Researcher: The target is the first Longin domain-containing protein of the FUZ/MON1/HPS1 type from an archaeon, with this sequence: MNNNLIIEEFWIINWDGITLFSYSPNRDLHPSLMSGFFSAFQSFVGYVGKNEEGNFLNTILIGNYTYKLLTNQLYKLHFILKSSAKVKDKIIGRYLKNFEAMFIEEYRRDLITFDGNASQFENFVKKFE

The starting minibinder is: SNELKAEDLTEEERERVLEEAEEKLEEAKAIVAYLKKNKGKMSGKEDRRQIKAASKKKNEFIDFIEVLQ

How does it sit?

Modeller: The structures and binding effects here all come from computation, not measurement. A short binder strand pairs with the target backbone at Thr59. Two helices cover target Phe37, Phe44 and neighbouring hydrophobic residues, while binder Lys57 and Glu60 form salt bridges to target Glu9 and Lys82.

Researcher: What does K57V do? Besides that bridge, Lys57 lies against target Leu29, Leu33 and Phe37.

Modeller: Predicted affinity falls sharply, and no reliable pose emerges. Valine probably lacks both the reach and the charge needed here.

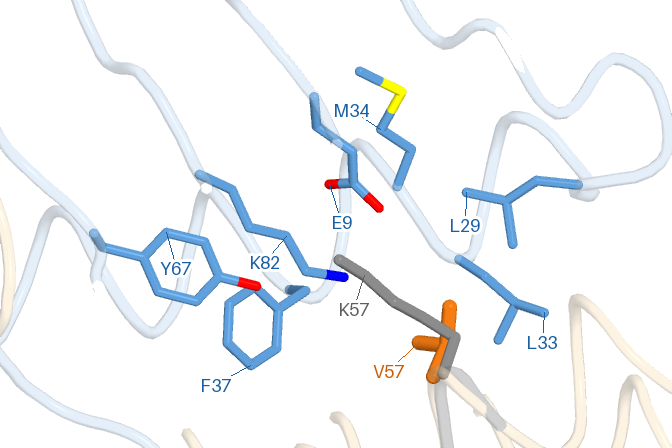
K57V overlaid on the earlier pose, with the old side chain gray, the new orange, and target residues including Glu9 and Leu33 blue. These views use one predicted model apiece and draw its polar contacts as dashes; the text follows the consensus of the predictions, so the two can differ.

Researcher: And V67Y, where the second helix touches target Ile60?

Modeller: It is predicted to stabilize the complex and becomes the working design. Tyrosine also reaches target Phe44 and Ile62, likely covering this hydrophobic patch more fully.

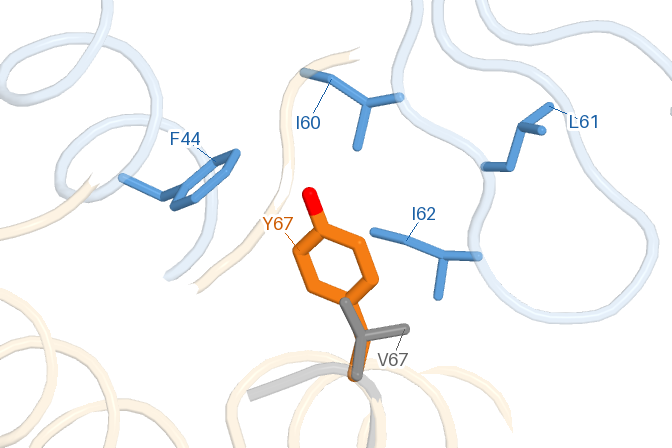
V67Y with target Phe44, Ile60 and Ile62.

Researcher: What about E3R/L4A/E13V/F61N? In the strand, Glu3 touches target Leu61, and Leu4 target Val48, Asn58 and Ile60. Glu13 meets target Tyr47 and Lys50; Phe61 covers target Gly36 and Phe37.

Modeller: This mutant is predicted to destabilize the complex greatly, leaving its placement uncertain. Lost hydrophobic packing is plausible, but no replacement can be singled out.

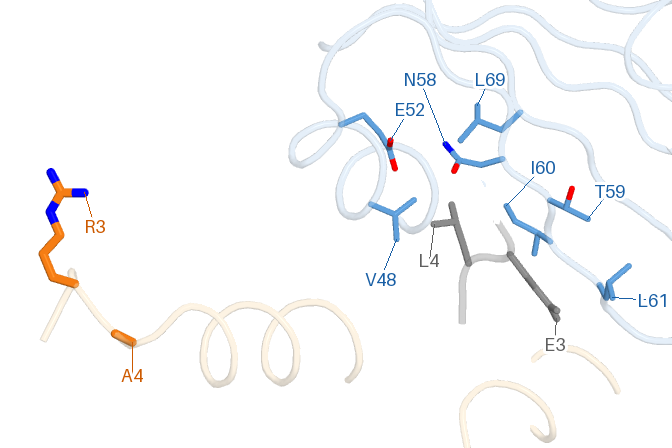
L4A and E3R overlaid on the earlier pose, with target Val48, Ile60 and Leu61.

Researcher: And E3V alone, beside target Leu61?

Modeller: Predicted affinity holds steady, so Glu3 stays. Valine only grazes target Thr59 and Leu61, suggesting this side chain contributes little.

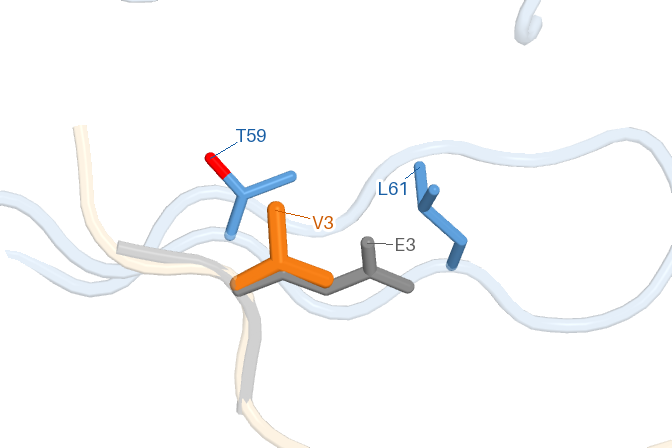
E3V with target Thr59 and Leu61.

Researcher: In the first helix, Glu20 hydrogen-bonds to target Ser39 and Ser43 and touches Ala40. What does E20L do?

Modeller: Predicted affinity hardly moves, and leucine is not kept. It retains only the Ala40 contact, so those hydrogen bonds seem to offer little net benefit.

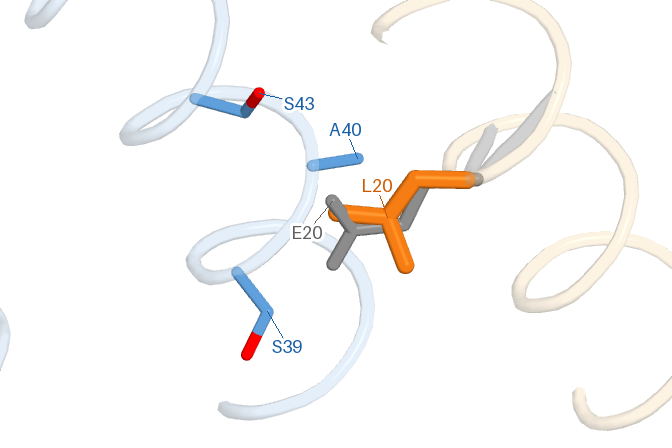
E20L with target Ser39, Ala40 and Ser43.

Researcher: How about F61W, over target Gly36 and Phe37?

Modeller: Predicted affinity falls. Tryptophan loses both contacts and merely brushes target Leu33, probably being too bulky to sit so close to the target helix.

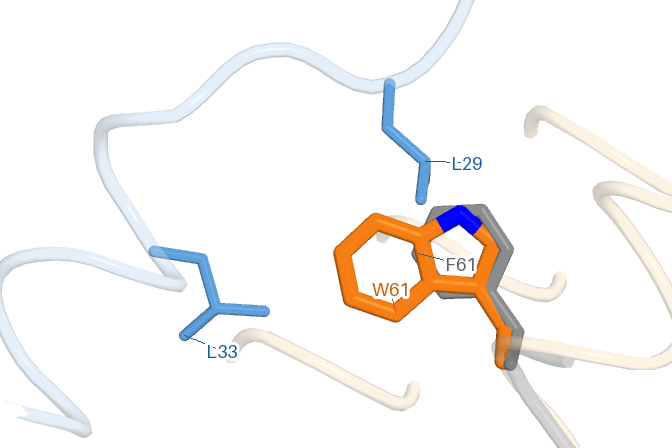
F61W with target Leu29 and Leu33, the old binder overlaid on the new pose.

Researcher: And K24H, where the first helix meets target Gly36?

Modeller: Predicted affinity is essentially unchanged, and Lys24 stays. Histidine makes the same contact, which apparently does not require lysine.

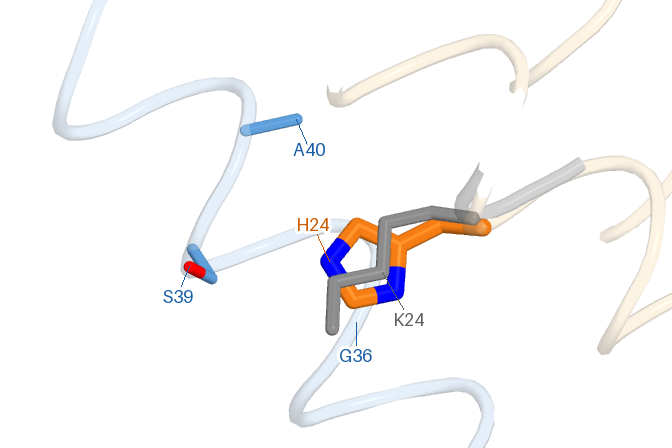
K24H with target Gly36, Ser39 and Ala40.

Researcher: What about Y67L, replacing the ring against target Phe44, Ile60 and Ile62?

Modeller: It is predicted to destabilize the complex. Leucine only skims target Ile60, Leu61 and Ile62, suggesting that reach matters as well as hydrophobicity.

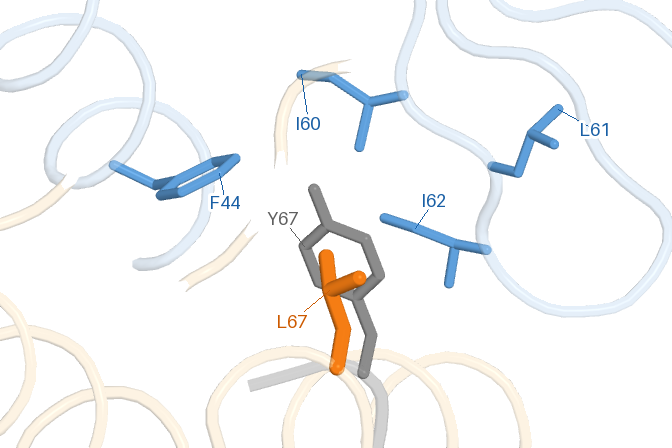
Y67L with target Phe44, Ile60 and Ile62.

Researcher: And E20K, reversing the charge that faces target Ser39, Ala40 and Ser43?

Modeller: Predicted affinity rises, and the working design takes Lys20. It touches target Ala40 without the serine bonds, while binder Arg49 gains packing against target Asp28. Leucine gave the same contacts without benefit, so charge may matter, though the contacts don't show how.

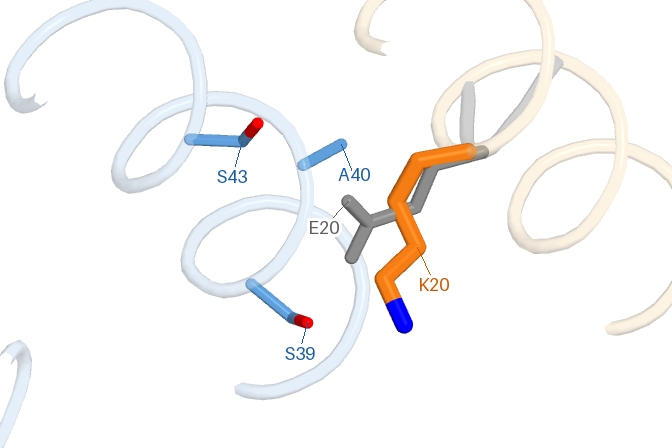
E20K with target Ser39, Ala40 and Ser43.

Researcher: What of A54L/K57I/E60S? Ala54 grazes target Leu33, Lys57 bridges to target Glu9, and Glu60 meets target Tyr65 and Lys82.

Modeller: Predicted affinity falls steeply, with no dependable pose. Removing both salt bridges is a likely cause, although the added leucine could contribute.

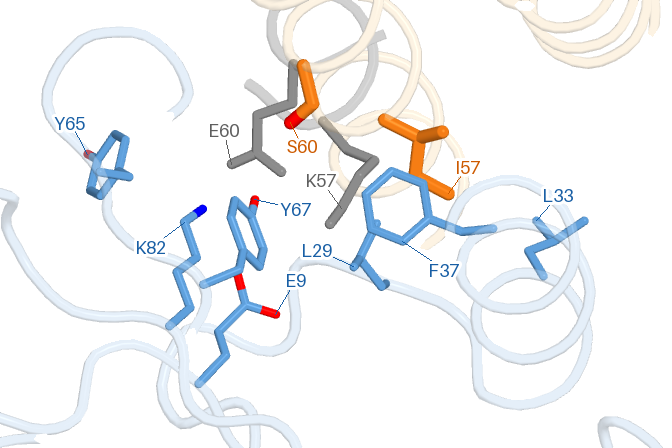
K57I and E60S with target Glu9, Phe37 and Lys82.

Researcher: And E13Q/E19A/Q50R? Glu13 rests on target Tyr47, Glu19 has no lasting contact, and Gln50 brushes target Asp28.

Modeller: Together they are predicted to stabilize the complex, and all are carried forward. Gln13 keeps its contact, Ala19 stays free, and Arg50 settles against target Asp28. A more positive binder may suit that acidic loop, but the effects aren't separated.

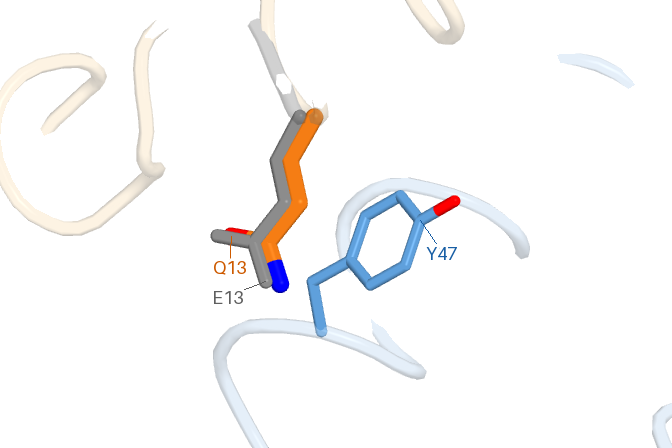
E13Q with target Tyr47.

Researcher: What does K57L do at the lysine contacting target Glu9, Leu29, Leu33 and Phe37?

Modeller: It is predicted to destabilize the complex severely. Leucine preserves the hydrophobic contacts but loses the salt bridge, pointing to lysine's charge as the important feature.

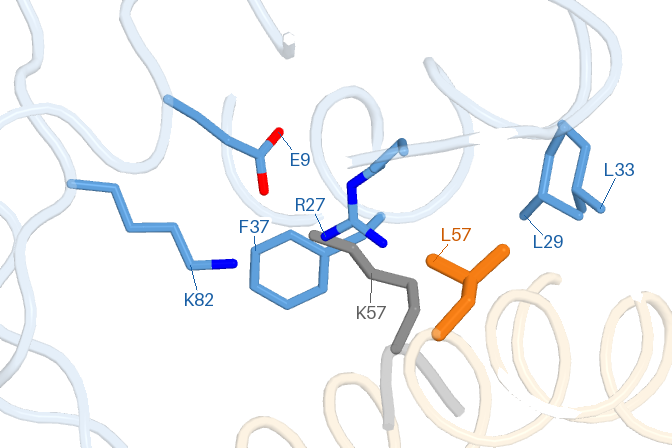
K57L with target Glu9, Leu29, Leu33 and Phe37.

Researcher: And E3T/E60D/Y67V? Glu3 touches target Leu61, Glu60 target Tyr65 and Lys82, and binder Tyr67 the patch around target Ile60.

Modeller: There is a large fall in predicted affinity, and no trustworthy pose. Given the earlier mutants at position 67, losing the ring is the leading suspect.

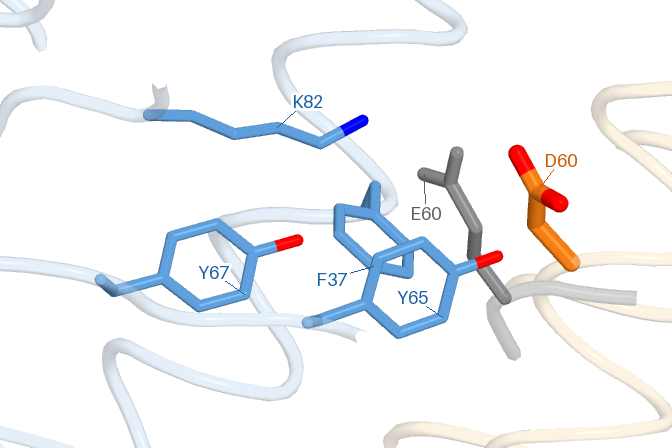
E60D with target Phe37, Tyr65 and Lys82.

Researcher: How about N2E/K5R/A53V/K56M? Asn2 bonds to the target strand and Lys5 grazes target Phe44. Ala53 meets target Asp28 and Leu29; Lys56 hydrogen-bonds to target Tyr65.

Modeller: Predicted affinity falls heavily, and the binder cannot be placed reliably. Disturbed strand pairing or crowding at the target loop might be responsible.

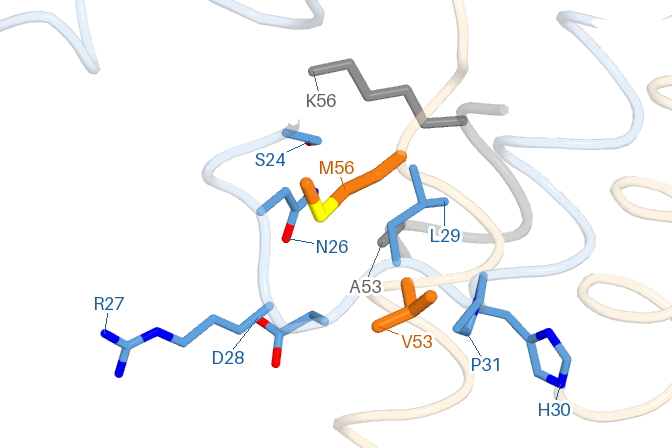
K56M and A53V overlaid on the earlier pose, with target Asp28 and Leu29.

Researcher: And R16K/G44P/Y67V? Arg16 hydrogen-bonds to target Tyr47, Gly44 has no stable contact, and binder Tyr67 covers target Phe44, Ile60 and Ile62.

Modeller: The combination is predicted to destabilize the complex strongly. Lys16 scarcely reaches target Tyr47, Val67 only skims target Ile60 and Leu61, and Pro44 remains free. The binder strand also loses packing, so several losses probably add up.

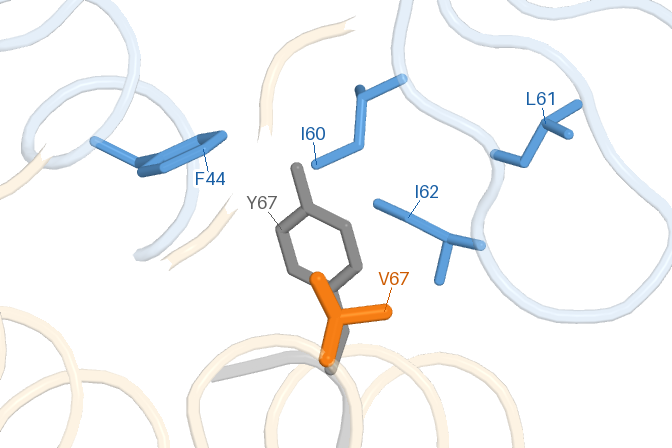
Y67V with target Phe44, Ile60 and Ile62.

Researcher: What about E3T/K56E/E60D/F61L? On the target, Glu3 touches Leu61, Lys56 and Glu60 meet Tyr65, Glu60 bridges to Lys82, and Phe61 covers Gly36 and Phe37.

Modeller: Predicted affinity rises, making this the working design. Asp60 keeps the bridge and touches target Phe37, and binder Leu61 preserves phenylalanine's contacts. Thr3 grazes target Thr59, while Glu56 disengages. The source of the gain is unclear, but tolerance of E3T/E60D here further implicates Y67V earlier.

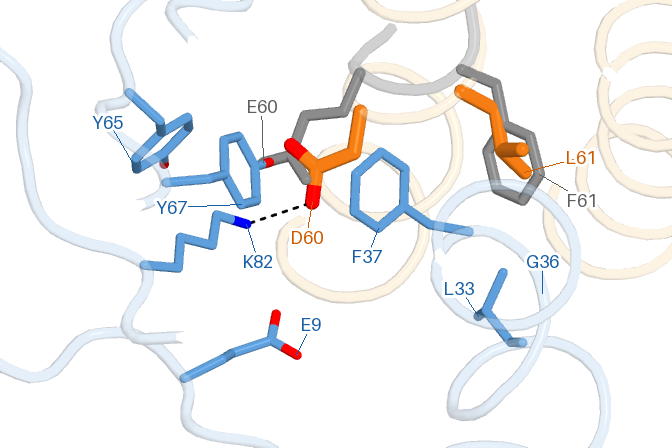
E60D and F61L with target Gly36, Phe37 and Lys82.

Researcher: And N2S/A21L/R49Y/K58H? Asn2 pairs with target Thr59, Ala21 brushes target Ala40, Arg49 bonds to target Asn26 and Asp28, and Lys58 has no regular partner.

Modeller: This mutant is predicted to destabilize the complex. Leu21 reaches target Phe37, Tyr49 bonds to the target backbone at Asn26 and Arg27, and His58 stays free. Those gains may not repay losing position 2's backbone pairing and Arg49's salt bridge.

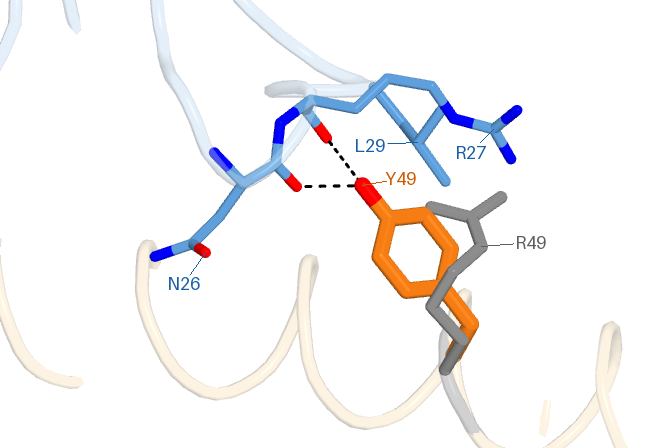
R49Y with target Asn26, Arg27 and Leu29, the old binder overlaid on the new pose.

Researcher: What does I31A do, where the first helix rests on target His30 and Leu33?

Modeller: Predicted affinity falls a long way. Alanine holds neither contact, suggesting that isoleucine's bulk anchors this end of the helix.

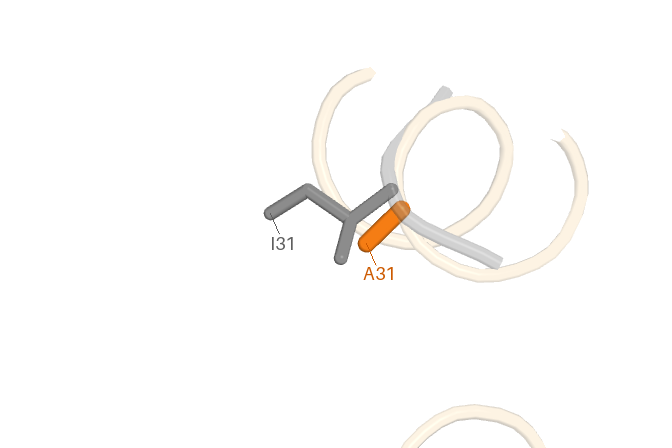
I31A, the old binder overlaid on the new pose, with no target residue close enough to draw.

Researcher: And G44P alone, at that noncontacting glycine in the second helix?

Modeller: Predicted affinity stays level, so Gly44 remains. Proline also makes no lasting contact, and probably was not the main problem in R16K/G44P/Y67V.

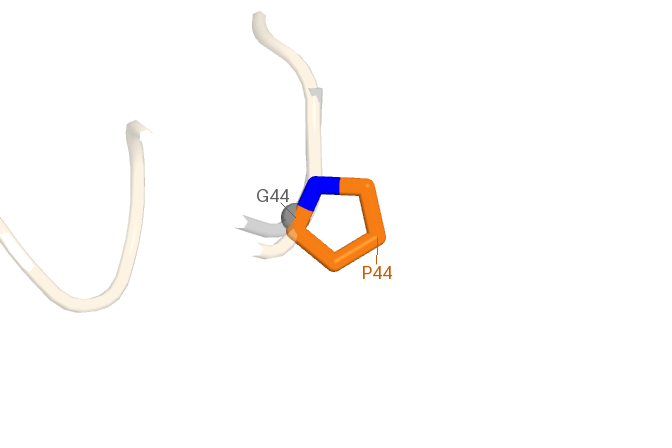
G44P, with no target residue close enough to draw.

Researcher: Which design is best overall?

Modeller: The one carrying E3T/E13Q/E19A/E20K/Q50R/K56E/E60D/F61L/V67Y, with a confidently modelled interface and predicted affinity far above the start: SNTLKAEDLTEEQRERVLAKAEEKLEEAKAIVAYLKKNKGKMSGKEDRRRIKAASEKKNDLIDFIEYLQ

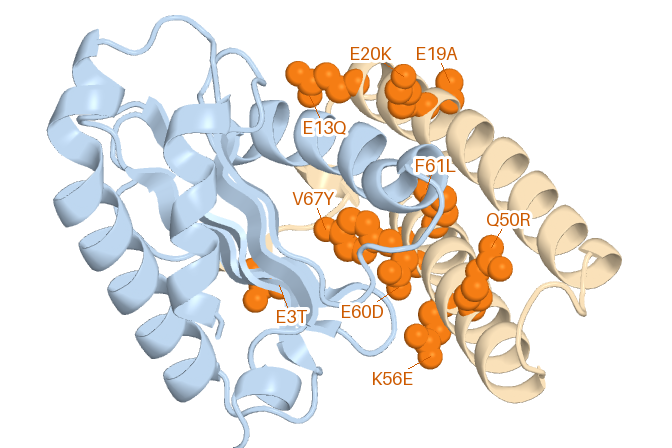
The final complex, target pale blue and binder pale orange, with side chains changed from the start as orange spheres.

Researcher: What does this target want from a binder?

Modeller: The predictions favor lysine at binder position 57 for target Glu9, isoleucine's bulk at 31 against target His30 and Leu33, and tyrosine at 67 spanning target Phe44, Ile60 and Ile62. Position 61 accommodates phenylalanine or, in combination, leucine, and position 20 prefers lysine to glutamate or leucine.

The best design also keeps strand pairing through Asn2 and Leu4, hydrophobic packing from Leu9, Val17 and Phe64, and salt bridges from Arg49 and Asp60 to target Asp28 and Lys82, though no mutant isolates these. The predictions argue against an uncharged residue at 57, alanine at 31, smaller aliphatic side chains at 67 and tryptophan at 61.